An arginine on a loop just beyond a short helix was the most distinctive residue of this site on a MoaD/ThiS family protein from Halobacteriales. All structures and effects described here came from computation, and none from experiment.

Target sequence: MNVTVKLTGPMVARTGTRDARVAVPEEATVEDVVNRLGEQYGQQVSAGIVDGFGLRSDTRVLRESGRDAEPLSAHSSVEAGDTVRVQVNA

Starting minibinder, 73 residues: SPVFRDYSDAEVREIVSEFSEESFEALARVGEAYEQGSGERERRKFLGGPPPDPRLFERAARAAFRRWRARNA

Modelled complex:
């Protein structure tokens, strides 16, 4: 299934893109999405978002749905066609 | 596979504007290093590895340095 990941300035500068489509298995978590980003764009990308304890403290991940944005944890599930915004504030 | 876009100078400035103040200053130091010929070394320290689009990263770093310099002139 595909998830759209929206990136902000620090991650755009690292990846070359504001939007990435990420293929993940069904029942994937946010952490799975981030690991796939690391496979596509380099492990420095995934290491900037997650560590061994979940999301890094300077990082927020939001599920965008219409006008709403729901905060997610590293263990939160994602669904096909979800849009997930990753905000890295170092 | 990633697609490398041709970002305008305005889009590069917008990318830089999305950095926190602390991260902006760190990026500006890398930009200064690029202008002095040591940018690749400082990029490796900043990123921990090669970016997929090293031209965009260098442009962002240089833009950050020029903005930082203008503010501190």
């Amino acid at each position: 299934m595909n998830v759209t990941v929206k990136l902000t300035g620090p991650m755009v500068a690292r990846t070359g893109t504001r939007d990435a489509r990420v293929a993940v298995p069904e029942e994937a978590t946010v952490e799975d999405v981030v690991n796939r980003l690391g496979e596509q764009y380099g492990q420095q990308v995934s290491a900037g978002i997650v560590d061994g304890f979940g999301l890094r403290s300077d990082t927020r991940v939001l599920r965008e749905s219409g006008r709403d944005a729901e905060p997610l944890s590293a263990h939160s599930s994602v669904e096909a066609g979800d849009t997930v915004r990753v905000q890295v504030n170092a | 596979s990633p697609v490398f876009r041709d970002y305008s100078d305005a889009e590069v400035r917008e990318i830089v504007s999305e950095f926190s103040e602390e991260s902006f200053e760190a990026l500006a130091r890398v930009g200064e290093a690029y202008e002095q010929g040591s940018g690749e070394r400082e990029r490796r320290k900043f990123l921990g590895g090669p970016p997929p689009d090293p031209r965009l990263f260098e442009r962002a770093a240089r833009a950050a340095f020029r903005r930082w310099r203008a503010r501190n002139a």

That arginine, target Arg18, formed a salt bridge with binder Glu18. Binder Ile15, Phe19, Leu56 and Phe57 covered the target from Gly9 to Gly16, while binder Ser20 and Ser23 hydrogen-bonded to the backbone of target Ala90. Each mutant was made from and compared with the template, meaning the best design up to that point.

## Mutant 1: F46W/L56P

The predicted verdict on F46W/L56P was a loss. Binder Leu56 had rested on target Gly16, and binder Phe46 had grazed target Arg14, but the mutant could not be placed reliably. Proline may have disturbed the binder's fourth helix, although the two replacements were not separated.

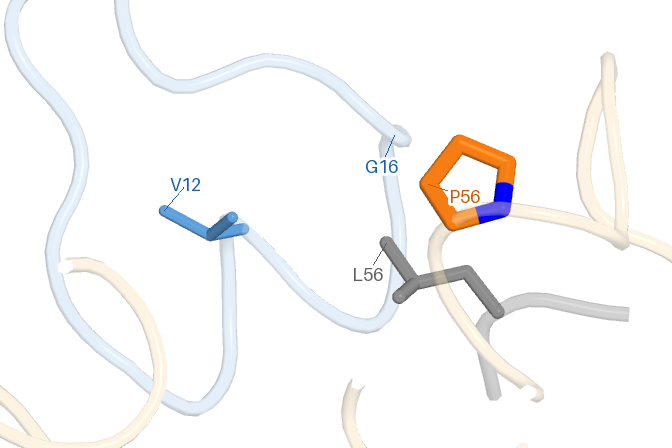
Binder L56P is shown near target Val12 and Gly16, with the old side chain gray, the new one orange and target residues blue. In every panel, a dashed line is a polar contact in that particular model; some don't hold up in repeat predictions, and the text doesn't count them.

## Mutant 2: L56Y

With L56Y, the binder was expected to bind far less avidly. The contact with target Gly16 gave way to an uncertain binding mode. Glycine lets a partner approach its backbone closely, and a rigid tyrosine ring probably fitted that space poorly.

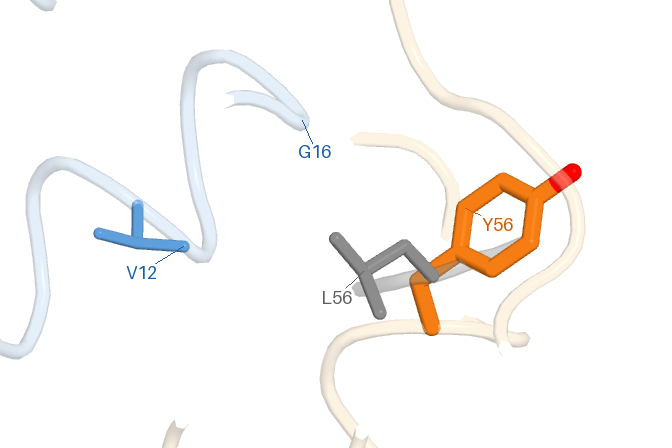
Binder L56Y is shown with target Val12 and Gly16.

## Mutant 3: P2F

In the P2F variant, modelled recognition of the target about equalled that of the template, which was retained. Neither residue made a lasting contact from this binder loop, so the added aromatic surface apparently went unused.

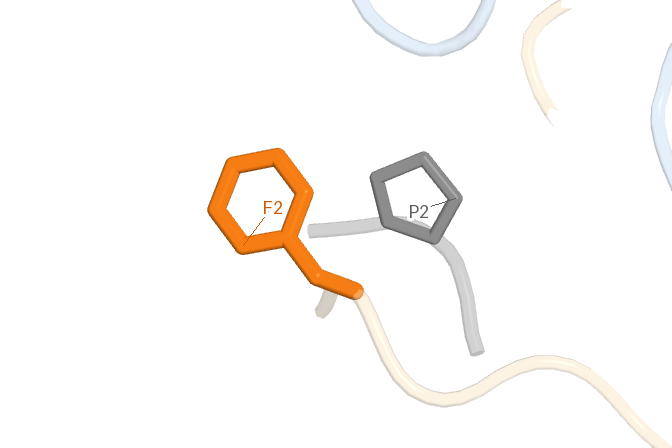
Binder P2F is shown with the old binder laid onto the new pose and no target residue near enough to draw.

## Mutant 4: I15L/S20L

For I15L/S20L, the computed verdict was a large loss. Binder Ile15 had lain against target Gly9 and Val12, and binder Ser20 had bonded to the backbone of target Ala90. No dependable complex emerged, and either the altered branching or the missing hydroxyl could have contributed.

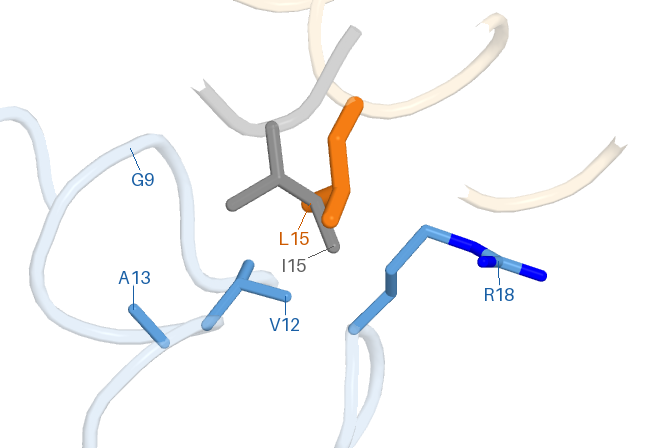
Binder I15L is shown with target Gly9, Val12, Ala13 and Arg18.

## Mutant 5: E22F/F46Q

With E22F/F46Q, predicted binding was much weaker. Binder Glu22 had lacked a stable contact and binder Phe46 had only brushed target Arg14, yet the mutant had no reliable placement. Those sparse contacts did not explain the loss.

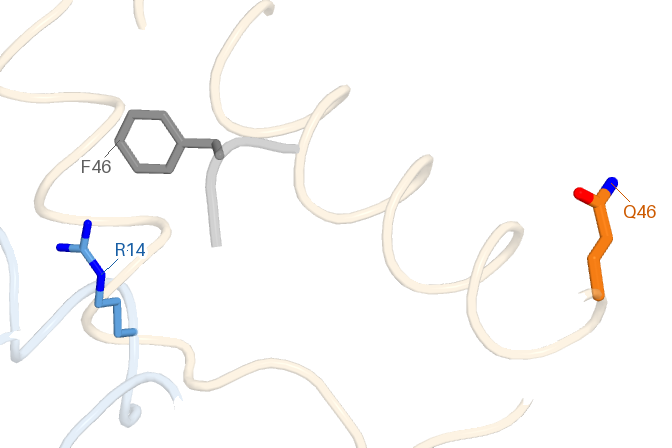
Binder F46Q is shown near target Arg14, with the mutant laid onto the template's pose.

## Mutant 6: S23Q/G49D

In the S23Q/G49D variant, computed recognition roughly matched the template, and neither replacement was kept. Binder position 23 exchanged its hydrogen bond to target Ala90 for glancing contacts with target Arg14 and Asn89. Binder Asp49 skimmed target Gln44 as glycine had. New packing between binder Ser20 and target Asn89 may have offset the lost bond.

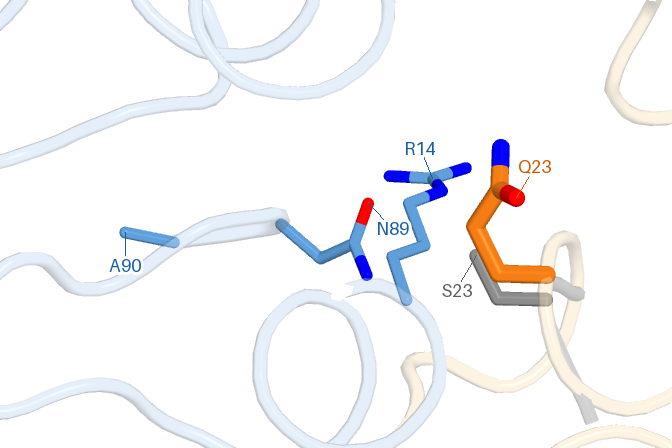
Binder S23Q is shown with target Arg14, Asn89 and Ala90.

## Mutant 7: E22M/F57P

E22M/F57P was judged a large predicted loss. Binder Phe57 had covered target Ala13, whereas binder Glu22 had no regular target partner. The mutant's placement was uncertain. Losing the ring and putting proline in a helix was a plausible cause, though not an isolated one.

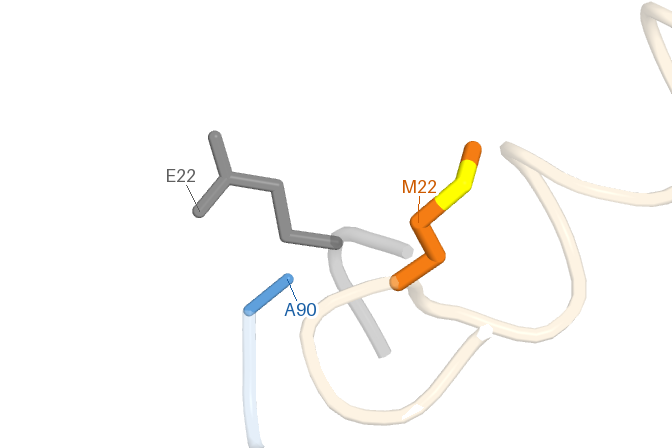
Binder E22M is shown near target Ala90, with the mutant laid onto the template's pose.

## Mutant 8: P2I/G49Q

With P2I/G49Q, the binder was expected to bind much as before. Binder Ile2 gained packing against target Tyr41, and binder position 49 went from a faint contact to a hydrogen bond between its backbone and target Gln44. These loop contacts brought no evident benefit, and the starting design remained the template.

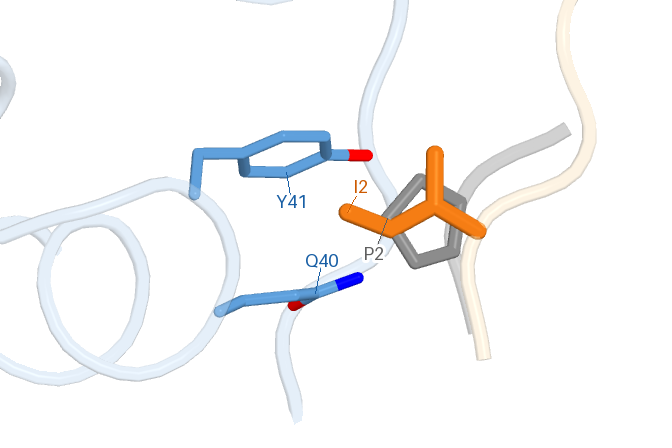
Binder P2I is shown with target Gln40 and Tyr41.

## Mutant 9: A60I

In the A60I variant, predicted recognition was greatly improved over the template. Binder Ala60 had made no persistent contact, but isoleucine reached target Ala13 alongside binder Phe57. The larger side chain probably filled a gap over this small nonpolar residue. Elsewhere, binder Ser20 gained packing on target Ala90 and binder Glu18 shifted its packing from target Gly9 to Thr8, while binder Phe19 and Pro52 left target Ala13 and Tyr41, respectively. This mutant became the template.

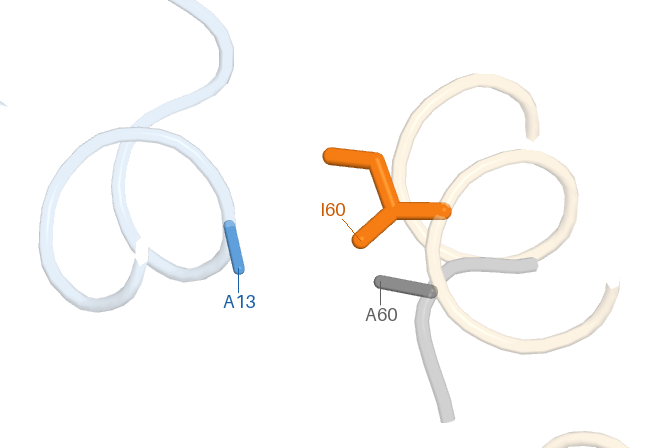
Binder A60I is shown with target Ala13.

## Mutant 10: Y7F/R44K

The modelled verdict on Y7F/R44K was neutral, and the pair was not adopted. Binder Phe7 lost tyrosine's hydrogen bond to the backbone of target Arg18 but lay against target Thr17 and Arg18, suggesting that the hydroxyl was dispensable. Binder position 44 stayed unengaged.

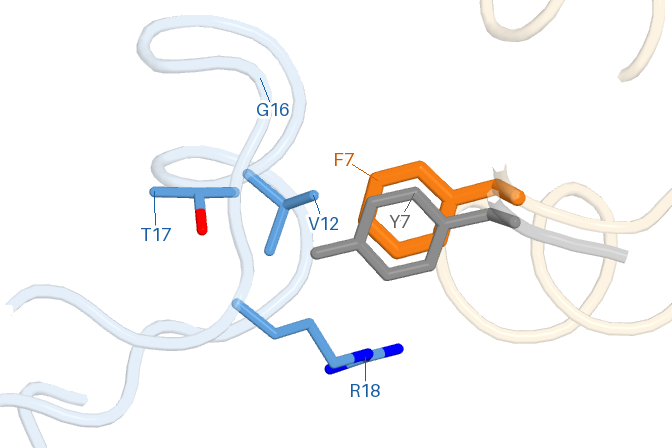
Binder Y7F is shown with target Val12, Gly16, Thr17 and Arg18.

## Mutant 11: S20I

With S20I, predicted binding was about the same, so the template stood. Binder Ile20 gave up the side-chain hydrogen bond to target Ala90, kept the bond between their backbones, and packed against target Asn89 as well as Ala90. The extra packing may have compensated for the hydroxyl.

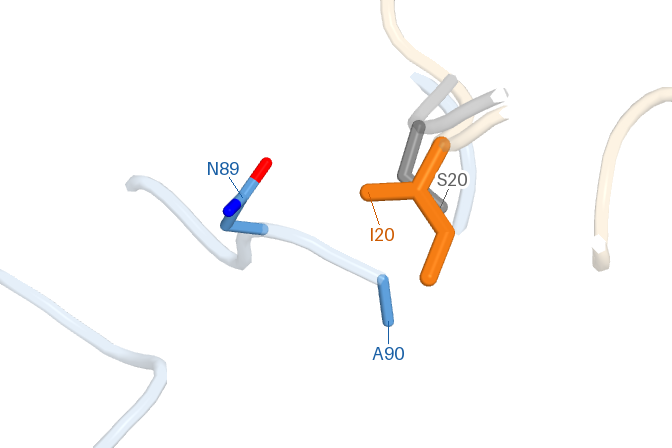
Binder S20I is shown with target Asn89 and Ala90.

## Mutant 12: E18D

In the E18D variant, modelled recognition was far poorer than in the template. Binder Asp18 still bonded to the backbone of target Gly9 but lost the salt bridge to target Arg18, which paired with binder Glu14 instead. One methylene shorter, aspartate apparently could not serve both partners.

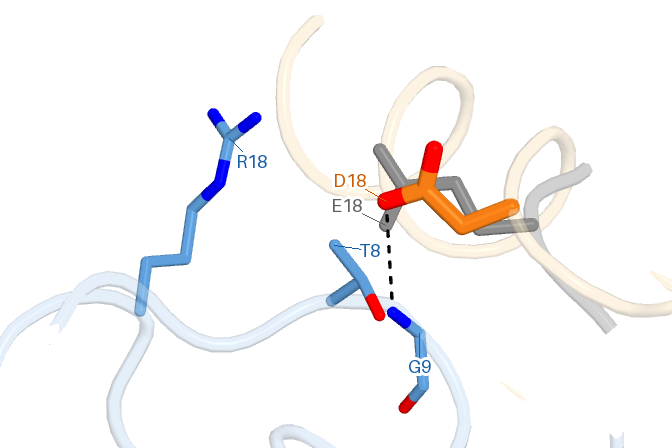
Binder E18D is shown with target Thr8, Gly9 and Arg18.

## Mutant 13: S23T/D53G

S23T/D53G came out as a computed loss. Binder Thr23 met target Ala90 more fully than serine had, while binder Gly53 lost a marginal contact with target Gly16. Binder Tyr7 and Pro52 also gained packing, so the contacts did not account for the result. Glycine may have loosened the loop.

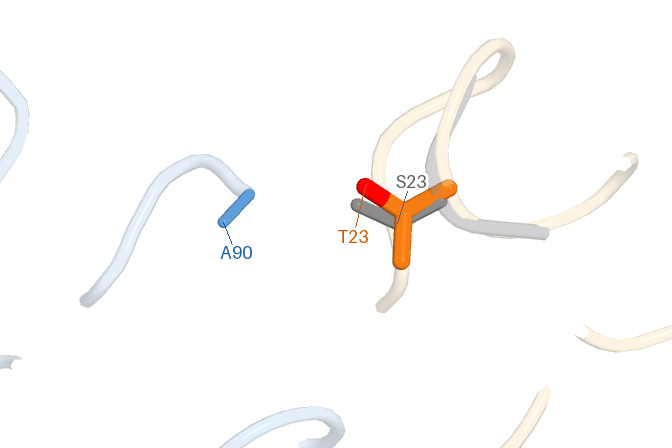
Binder S23T is shown with target Ala90.

## Mutant 14: L56H

With L56H, the binder was predicted to bind far less avidly. Binder His56 stayed on target Gly16 and added a hydrogen bond to the backbone of target Val12, while binder Tyr7 lost its packing on target Arg18. The new bond probably failed to repay the cost of burying a polar ring in place of leucine.

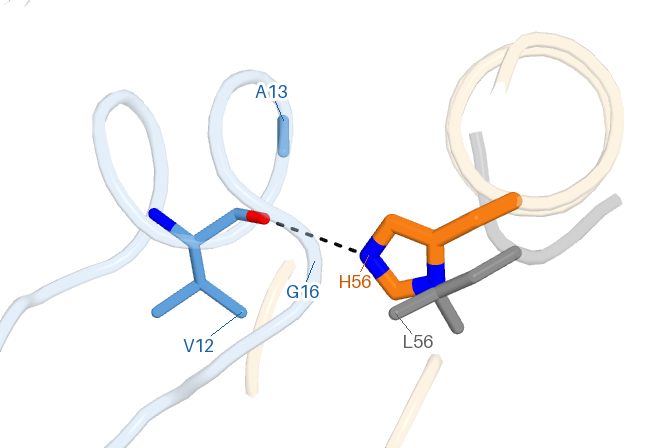
Binder L56H is shown with target Val12, Ala13 and Gly16.

## Mutant 15: I15T/G49Y

In the I15T/G49Y variant, computed recognition fell far below the template. Binder Thr15 remained on target Gly9 and Val12 and added a bond to target Arg18, and binder Tyr49 reached target Gln44. However, binder Ser20 and Leu47 lost packing on target Ala90 and Arg14. Reduced nonpolar cover at binder position 15 was a possible cause, but it was not tested alone.

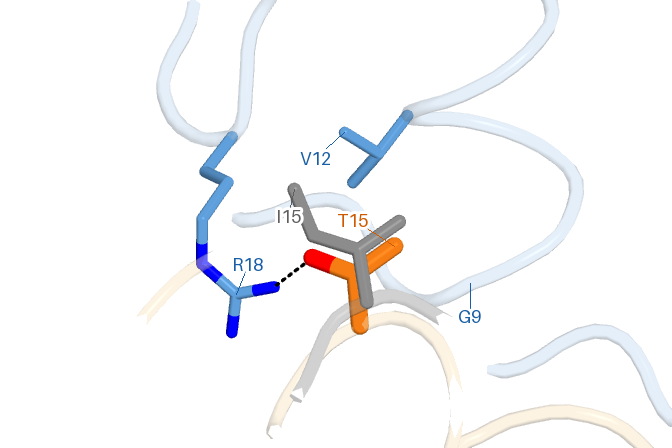
Binder I15T is shown with target Gly9, Val12 and Arg18.

## Mutant 16: E18L/L56Q

The predicted verdict on E18L/L56Q was a large loss, and no trustworthy complex was obtained. Leucine could not reproduce glutamate's polar bonds to target Gly9 and Arg18, and glutamine made the side chain that had covered target Gly16 polar. Either change might have sufficed.

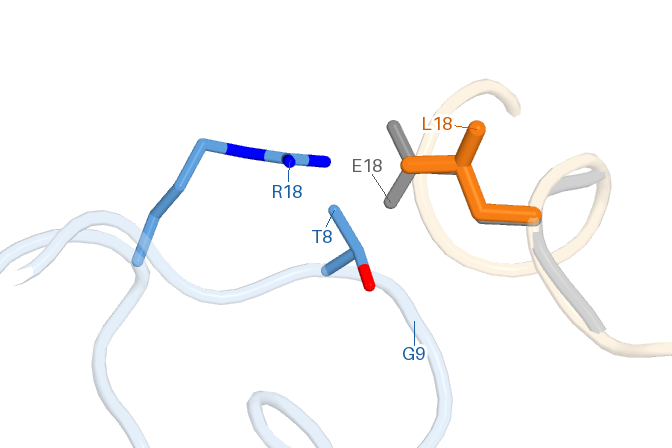
Binder E18L is shown near target Thr8, Gly9 and Arg18, with the mutant laid onto the template's pose.

## Mutant 17: R43M/P52A

With R43M/P52A, the binder was expected to bind more avidly. Binder Ala52 kept the packing on target Thr15 and added a main-chain hydrogen bond with target Arg14, plausibly through the amide hydrogen that proline lacks. The backbone of binder Pro50 also bonded to target Gln44. Binder position 43 had no stable contact before or after, though an indirect contribution remained possible. Both replacements entered the template.

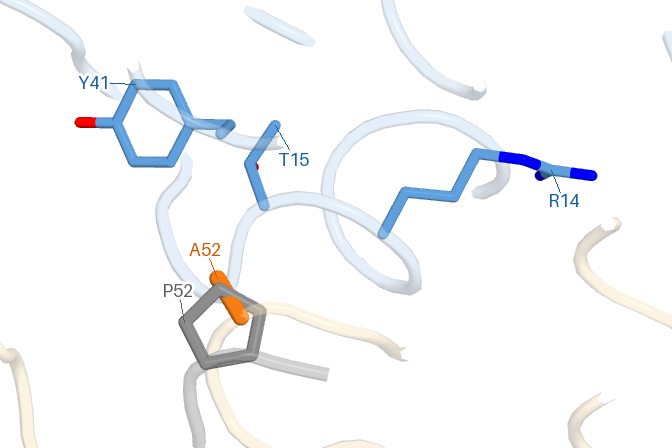
Binder P52A is shown with target Arg14, Thr15 and Tyr41.

## Mutant 18: A52H

In the A52H variant, predicted recognition was about equal to the template, and alanine was retained. Binder His52 preserved the contacts with target Arg14 and Thr15 and reached target Tyr41, but binder Pro2 lost its contact with that tyrosine. The exchange apparently balanced out.

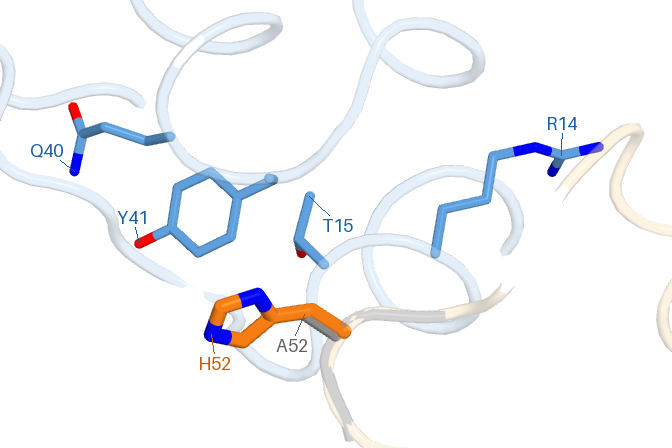
Binder A52H is shown with target Arg14, Thr15, Gln40 and Tyr41.

## Overall design and target preferences

The best design carried R43M/P52A/A60I. It ranked far above the start in the predictions, and its interface was modelled with confidence.

Final sequence: SPVFRDYSDAEVREIVSEFSEESFEALARVGEAYEQGSGEREMRKFLGGPPADPRLFERIARAAFRRWRARNA

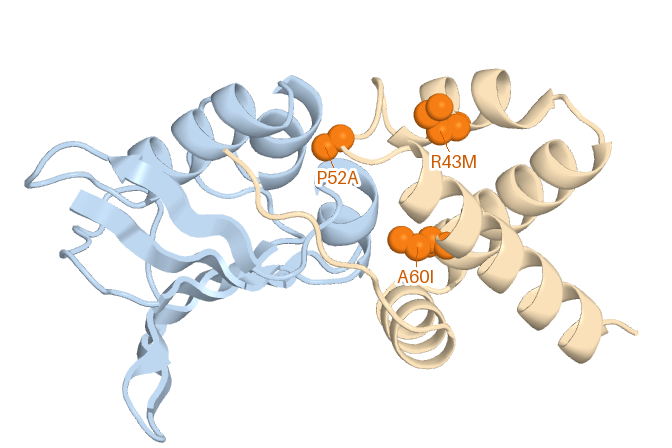
The final complex is shown with the target pale blue, the binder pale orange and the side chains that differ from the start as orange spheres.

The predictions favored close nonpolar cover of the small residues in and just after the target's short helix. Binder Ile15 and Phe19 together covered target Gly9, Pro10 and Val12, binder Phe57 and Ile60 covered target Ala13, and binder Leu56 lay on target Gly16. They also favored glutamate at binder position 18, long enough to engage both the backbone of target Gly9 and the charge of target Arg18.

At the edges, side-chain identity appeared to matter less. Binder position 7 accepted tyrosine or phenylalanine, position 20 serine or isoleucine, and position 52 alanine or histidine, with the latter two positions keeping backbone bonds to target Ala90 and Arg14.

The predictions disfavored a shorter acid at binder position 18 and tyrosine or histidine at position 56. On the evidence of paired replacements only, they also argued against proline in the fourth helix and against replacing binder Ile15, Glu22 or Phe46. Within the nonpolar patch, they favored a well-fitted hydrophobic side chain over a polar one offering an extra hydrogen bond.